The target is the RNA chaperone Hfq from Desulfovibrio piger.

Target sequence: MRAQTSEDTFSRLAEKFEGKEVRVYLANGAILSGRITFKDGWVEVTEVRGGKSSLCNLNHVISISRM

Starting antibody Fv, with heavy (HC) and light (LC) chains each numbered sequentially: VH: QVQLPESGPRLVKPSETLSLTCSVSGESITNILFDWTWIRQHPGKGLEWIGNIHGSGRTNYSPSLKTRLTISIDTSKNQFYLRLNSATAADTAVYYCARTKDPLVVFLSKDYELGVWGQGTTVTVSS VL: DIVMTQSPLSLPVTPGEPASISCRSSQSLVDDFDINLLDWYLQKPGQSPQLLIYLASNRDSGVPDRFSGSGSGTYFTLKISRVEAEDVGVYYCMQSIEPPYTFGQGTKVEIK

In silico complex, binder last:
């Protein structure tokens, strides 16, 4: 059983991290690095070099840290 | 289920080295989400952070203990260690190992118990 | 070193009553992401400490809803909405904004 992430938590994270360069650790073990953008329960991580983007469901994000 | 039993000699003579082992079970000590931490509690007192080690080998030490302190890791045994040289009576305490998160990391998942501690082991430094 | 000061140091309570513990830091605990690096621990009699609240207001896994944390900067509060017998023990705040990470002196909560 998992604790529920509230909509307040999503808004607070977007307010603090939006547009920042971060490392995102995913439930499948993947690590994404780049600029984070929050979009209606999803996050987009755009690599600084090359501009490649990954879109993942917020429910699959374990943690966010600064680079 | 993650467990972190501490072990080592319970009596240490002054000037000798205090050595403890934390044996991690239930997950790999190389999990990049967490640090492996030593904390102690002097008799009748509060908690004192000693230092930590990441699976990569990176350490942080309390400045007051740094000159005597070594924290190390053995990934093949899934263990991490505390060595405190030149022990004195002031080092008498209950020693805890713990799995702790990097303070600058924000966890979104509630599937992780972020504060996992061993049961503690009492070390007495006495003649 | 950042000094953490708790109040009160001893807190006798009647089961079912609320409880409130404050923690004051000698320096701001807000980082450059506007995150407060303040945690709360409970050490029940004869047990290891357990994490209750991290980053000022987030409950760790398995911590009951009656526990809540609030505050920012240099002043933080832990509240228990209805104290239960299992909540007795010593509560510690801890800062993790800069090493050495430091704990408050503890607040002993006991049933009376």

All structures and binding outcomes here are a model's predictions, computed rather than measured.

## Step 1

What does HC Lys101→Gln / HC Ser109→Asn / LC Ile35→Phe do to the starting design?

Result: It ranks worse, so the start remains the running best. Originally, HC Ser109 makes a backbone hydrogen bond with target Ile62, LC Ile35 rests against target Lys16 and Phe17, and HC Lys101 has no stable contact. The variant cannot be placed reliably, leaving the cause open.

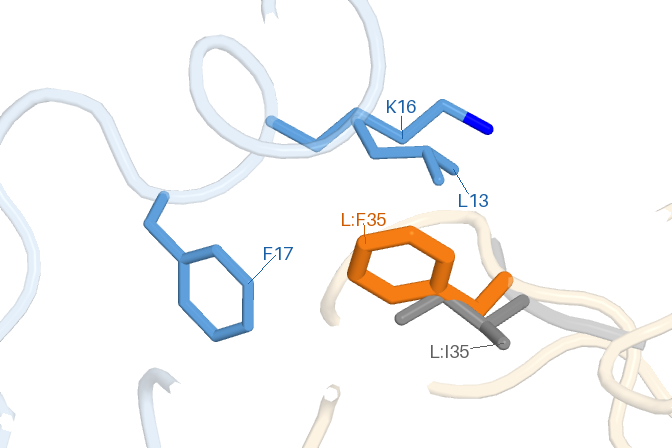
LC Ile35→Phe near target Leu13, Lys16 and Phe17, with the old side chain gray, the new one orange and target residues blue. In every panel, a dashed line is a polar contact in that particular model; the description keeps to bonds found in a majority of the models.

## Step 2

How does HC Leu33→Met / HC Ser109→Met / LC Asp32→Gln fare?

Result: It gives a large predicted loss. The replaced HC residues both touch target Ile62, and LC Asp32 forms a salt bridge with target Arg66. Neutral glutamine cannot keep that charge pairing, but the new geometry is too uncertain to assign blame.

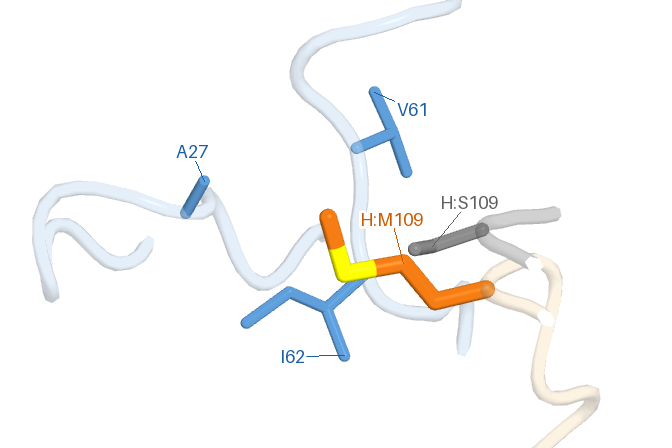
HC Ser109→Met beside target Ala27, Val61 and Ile62.

## Step 3

What follows from HC Leu104→Asn / HC Leu108→Asn / LC Asn58→Ser?

Result: The design ranks better and becomes the running best. The binder shifts, and in CDR-H3, HC Asn104 adds a backbone hydrogen bond to its contact with target Arg66. HC Asn108 only grazes target Ile62, giving up leucine's backbone bond and broad hydrophobic packing, while LC position 58 stays out of contact. The new bond may help, but the contacts alone hardly explain the gain.

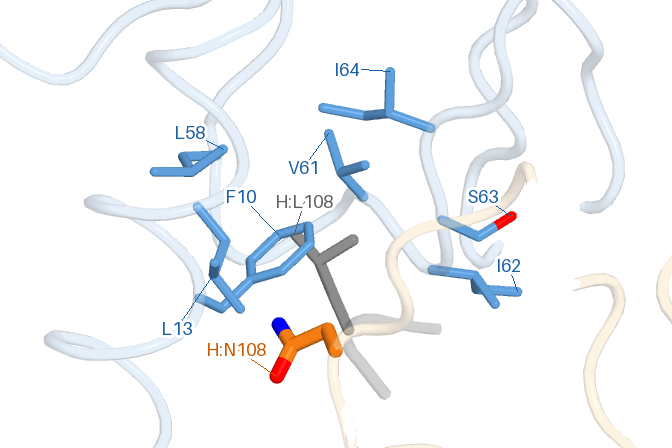
HC Leu108→Asn among target Phe10, Leu13, Leu58 and Val61 through Ile64.

## Step 4

What happens with HC Asn104→Tyr / HC Val105→Leu / LC Asp31→Glu?

Result: Binding is far less likely, by the model. In the running best, HC Asn104 and LC Asp31 both hold target Arg66, and HC Val105 skims the adjoining strand. Larger side chains may crowd this area, though no dependable structure confirms it.

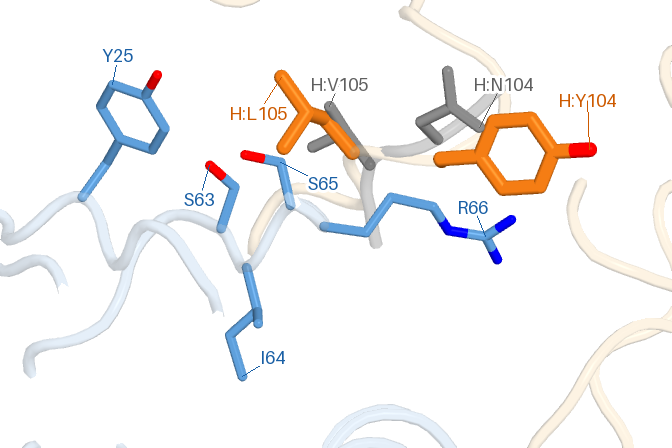
HC Asn104→Tyr / HC Val105→Leu laid onto the earlier pose, with target Tyr25 and Ser63 through Arg66.

## Step 5

Where does HC Asn104→Leu / HC Ser109→Pro / LC Ser58→Asn rank?

Result: It ranks far worse. Of the replaced residues, only HC Asn104 steadily touches the target, at Arg66. Proline restricts the backbone and lacks an amide hydrogen, so it could distort CDR-H3, but the variant's placement is unresolved.

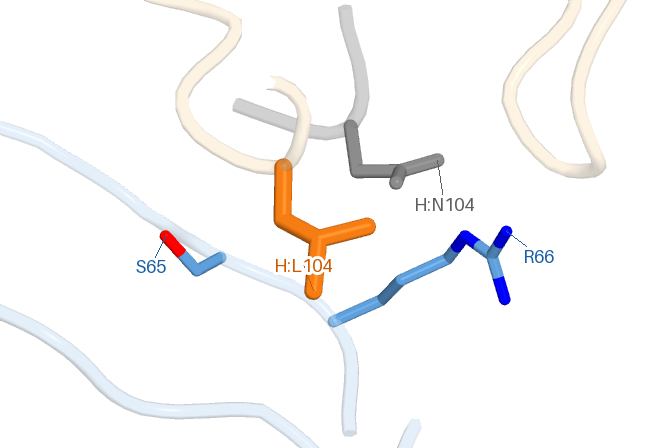
HC Asn104→Leu next to target Ser65 and Arg66.

## Step 6

What is the effect of HC Tyr112→Asp / LC Asp31→Ser / LC Ser57→Asn?

Result: The set is predicted to be strongly deleterious. Short, uncharged LC Ser31 loses aspartate's packing and salt bridge with target Arg66. The other positions lack stable contacts before and after, although they could affect loop shape.

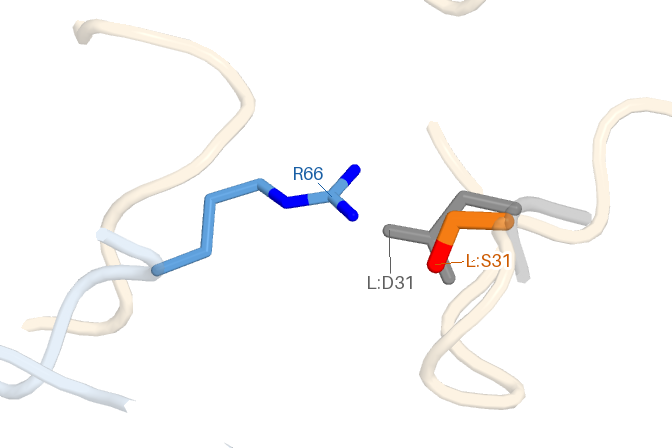
LC Asp31→Ser with target Arg66.

## Step 7

How does HC Leu33→Ile / HC Val106→Ile / LC Ser58→Asn compare?

Result: It is predicted to be neutral, and the step 3 design stays. HC Ile106 keeps valine's contact with target Phe17 and backbone bond with Ile64, while also reaching Phe10, Leu13 and Ala14. LC Asn58 meets target Thr9, and HC position 33 remains marginal. The added contacts bring no net benefit.

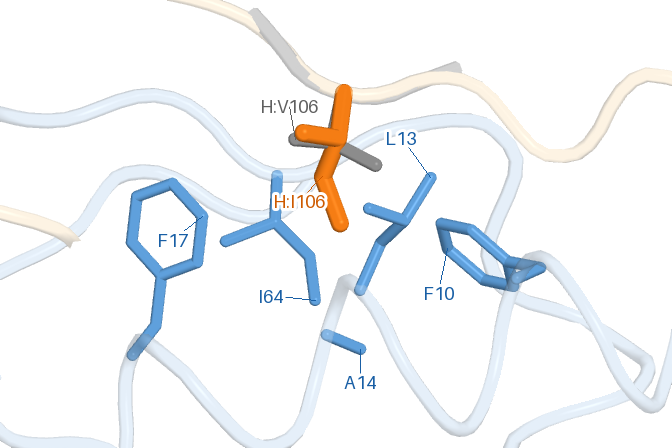
HC Val106→Ile among target Phe10, Leu13, Ala14, Phe17 and Ile64.

## Step 8

What comes of HC Val106→Thr / LC Leu55→Phe / LC Ser57→Phe?

Result: A large predicted loss follows, with no trustworthy pose. Threonine puts a hydroxyl where HC Val106 meets the nonpolar ring of target Phe17, and the phenylalanines add bulk at CDR-L2 positions without stable contacts. Either could be costly.

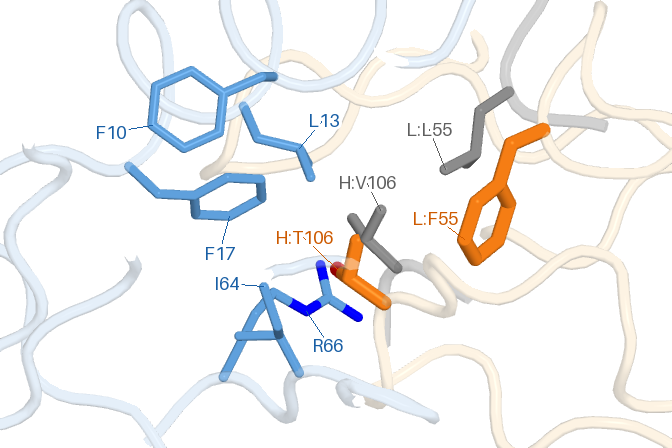
HC Val106→Thr / LC Leu55→Phe with target Phe10, Leu13, Phe17, Ile64 and Arg66.

## Step 9

What does the model make of HC Phe34→Tyr / HC Asn108→Leu / LC Asp34→Glu?

Result: The variant ranks far worse. HC Leu108 regains hydrophobic packing and its backbone bond with target Ile62, LC Glu34 makes a backbone hydrogen bond to target Lys16, and HC position 34 stays off the interface. HC Asn104 stops packing against target Arg66, but the contacts do not readily explain so large a drop.

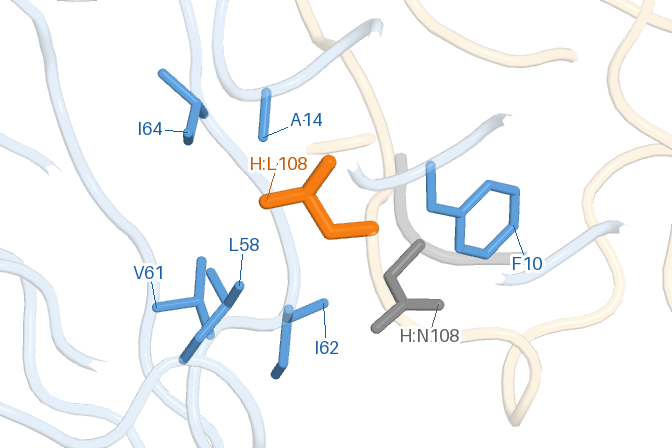
HC Asn108→Leu among target Phe10, Ala14, Leu58, Val61, Ile62 and Ile64.

## Step 10

How does HC Ser109→Thr / LC Asp34→Tyr / LC Ser58→Tyr affect the complex?

Result: It is predicted to destabilize the complex greatly. Beforehand, LC Asp34 brushes target Lys16 and neither serine has a steady partner. The tyrosines may be too bulky beside the target helix, but the model settles on no clear arrangement.

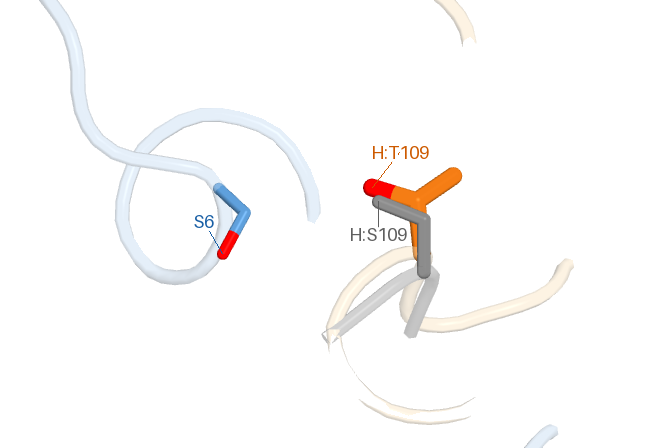
HC Ser109→Thr near target Ser6.

## Step 11

What does HC Val105→Ser do alone?

Result: It brings a predicted gain and is carried forward. Valine only skims target Ser63, Ile64 and Ser65, whereas serine settles against Ser65. A polar side chain probably suits this hydroxyl-bearing face of the strand better than a branched hydrocarbon.

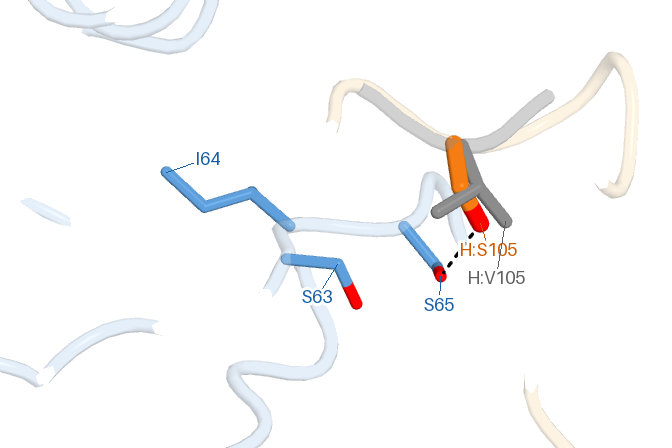
HC Val105→Ser beside target Ser63, Ile64 and Ser65.

## Step 12

Where does HC Val106→Leu / LC Asp31→Glu / LC Ser58→Asp land?

Result: It ranks worse than the step 11 design. HC Leu106 keeps valine's contacts and adds target Ala14, LC Glu31 preserves the salt bridge with target Arg66, and LC position 58 remains peripheral. LC Leu55 loses its packing against target Leu13, which may reflect a poorer fit along the helix.

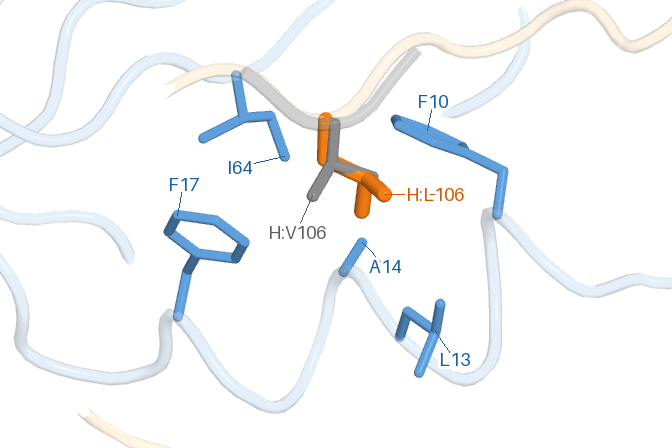
HC Val106→Leu among target Phe10, Leu13, Ala14, Phe17 and Ile64.

## Step 13

What happens with LC Phe33→Leu / LC Ser58→Ala?

Result: This design is more likely to bind, by the model, and becomes the running best. LC Leu33 touches target Phe17, Lys20 and Arg66 just as phenylalanine does, so a ring seems unnecessary. LC position 58 still only grazes the helix. HC Phe107 gains target Ile62, while target Arg66 loses its packing with HC Asn104 and its salt bridge with LC Asp31. These exchanges offer no clear explanation.

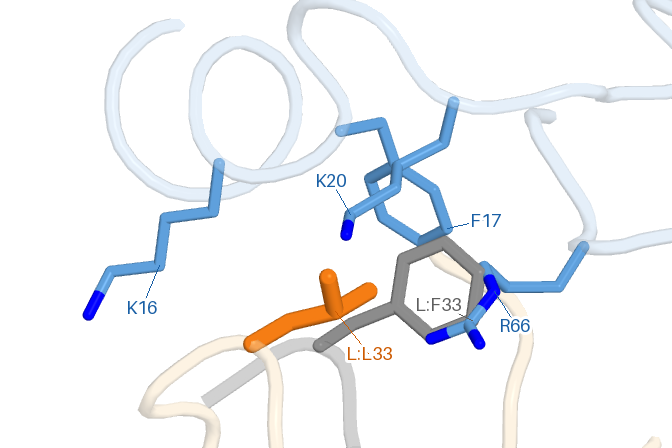
LC Phe33→Leu with target Lys16, Phe17, Lys20 and Arg66.

## Step 14

How does HC Lys101→Pro / HC Ser105→Gln / LC Ala58→Ser fare?

Result: The changes are predicted to stabilize the complex, and all are kept. Where serine touches only target Ser65, the longer HC Gln105 hydrogen-bonds to Ser63 and Ser65 and lies against Tyr25. LC Ser58 meets target Thr9, and LC Ile35 trades target Phe17 for Leu13. HC Pro101 has no stable contact but might stiffen CDR-H3. Glutamine is a plausible contributor, though its effect is not isolated.

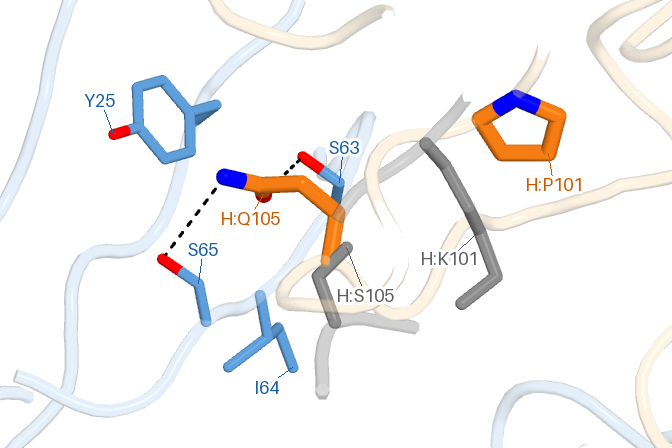
HC Ser105→Gln / HC Lys101→Pro with target Tyr25, Ser63, Ile64 and Ser65.

## Step 15

What does LC Ile35→Thr do alone?

Result: It causes a large predicted loss. Isoleucine lies against target Leu13 and Lys16, while the smaller, polar threonine scarcely reaches Lys16. LC Leu55 also loses target Leu13, and HC Phe107 loses target Ile62. Nonpolar bulk here appears to seat the binder against the helix.

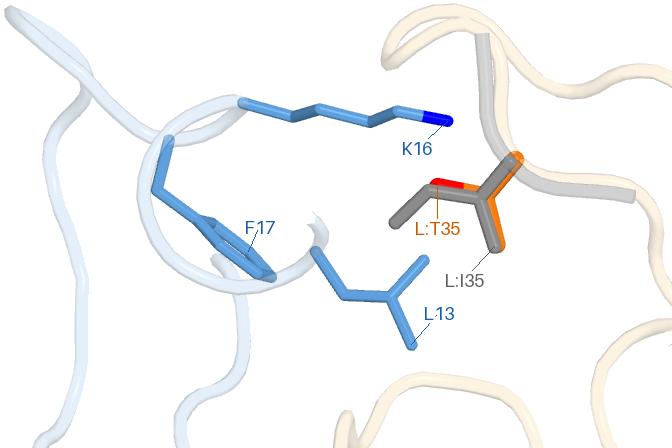
LC Ile35→Thr beside target Leu13, Lys16 and Phe17.

## Step 16

What follows from HC Gln105→Ile / HC Asn108→Leu / HC Tyr112→Leu?

Result: The design ranks far worse. HC Ile105 cannot make glutamine's hydrogen bonds to target Ser63 and Ser65. HC Leu108 touches target Ile62 without the backbone bond that asparagine now makes, and HC Leu112 loses tyrosine's contact with that residue. The binder shifts, and new bonds from HC Asn104 to target Arg66 apparently do not compensate.

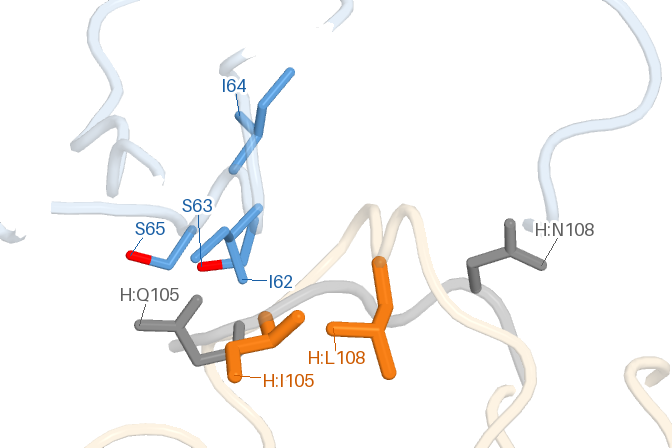
HC Asn108→Leu / HC Gln105→Ile along target Ile62 through Ser65, with the old binder laid onto the new pose.

## Step 17

What is the effect of HC Val106→Ile by itself?

Result: It is predicted to be deleterious. Isoleucine keeps valine's contacts and adds target Phe10, but LC Leu55 loses target Leu13, as in step 12. The extra bulk may disturb neighboring packing, a cost that the different background or companion changes could have masked in step 7.

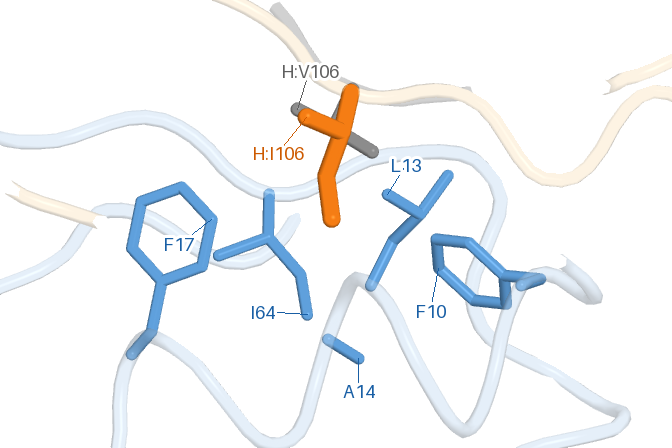
HC Val106→Ile with target Phe10, Leu13, Ala14, Phe17 and Ile64.

## Step 18

How does HC Gln105→Leu / HC Val106→Gly / HC Phe107→Tyr compare?

Result: By the model, it is far less likely to bind. Leucine cannot make glutamine's side-chain hydrogen bonds, glycine removes the side chain touching target Leu13 and Phe17, and tyrosine adds a hydroxyl to the ring lying on target Ile62 and Ser63. No reliable pose emerges, and the effects cannot be separated.

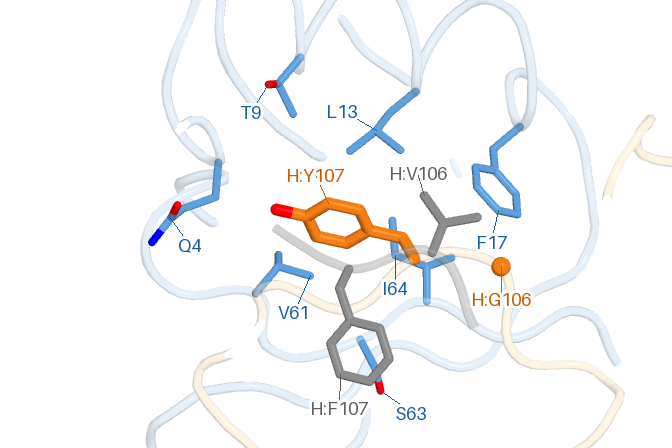
HC Phe107→Tyr / HC Val106→Gly with target residues including Leu13, Phe17, Val61, Ser63 and Ile64.

## Which design is best overall?

The step 14 design is best, ranking far better than the start. It carries HC Lys101→Pro / HC Leu104→Asn / HC Val105→Gln / HC Leu108→Asn / LC Phe33→Leu / LC Asn58→Ser.

Final sequence: VH: QVQLPESGPRLVKPSETLSLTCSVSGESITNILFDWTWIRQHPGKGLEWIGNIHGSGRTNYSPSLKTRLTISIDTSKNQFYLRLNSATAADTAVYYCARTPDPNQVFNSKDYELGVWGQGTTVTVSS VL: DIVMTQSPLSLPVTPGEPASISCRSSQSLVDDLDINLLDWYLQKPGQSPQLLIYLASSRDSGVPDRFSGSGSGTYFTLKISRVEAEDVGVYYCMQSIEPPYTFGQGTKVEIK

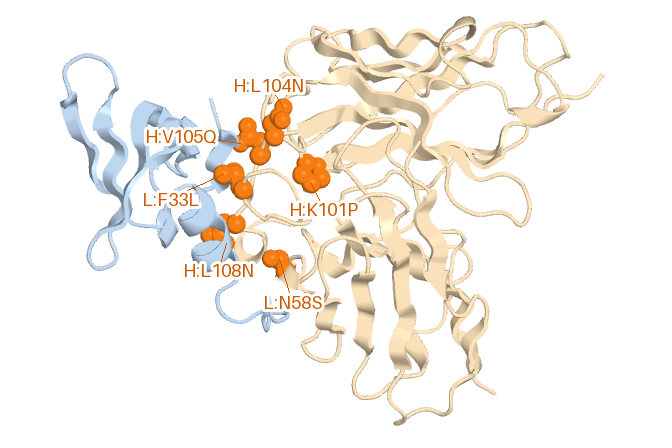
The whole final complex, with the target pale blue, the binder pale orange and side chains that differ from the start as orange spheres.

## What does this target want from a binder?

The predictions favor a CDR-H3 that pairs with the target strand, with backbone bonds from HC Val106 to target Ile64 and HC Asn108 to target Ile62. HC Phe107 and HC Tyr112 cover Ile62, while HC Ile32 and HC Leu33 meet target Tyr25. HC position 105 does best with a polar side chain facing target Ser63 and Ser65, and HC position 106 with a compact, nonpolar valine. Asparagines at HC positions 104 and 108 are favored, though neither is tested alone.

Along the target helix, the model prefers nonpolar LC Leu33, LC Ile35 and LC Leu55, with the clearest evidence for Ile35. Acidic LC Asp32 and LC Asp34 complement target Arg66 and Lys16, respectively.

The predictions argue against threonine at LC position 35 and against enlarging HC Val106 merely to add contacts. Every variant replacing HC Ser109 or LC Asp31 also ranks worse, although always alongside other changes.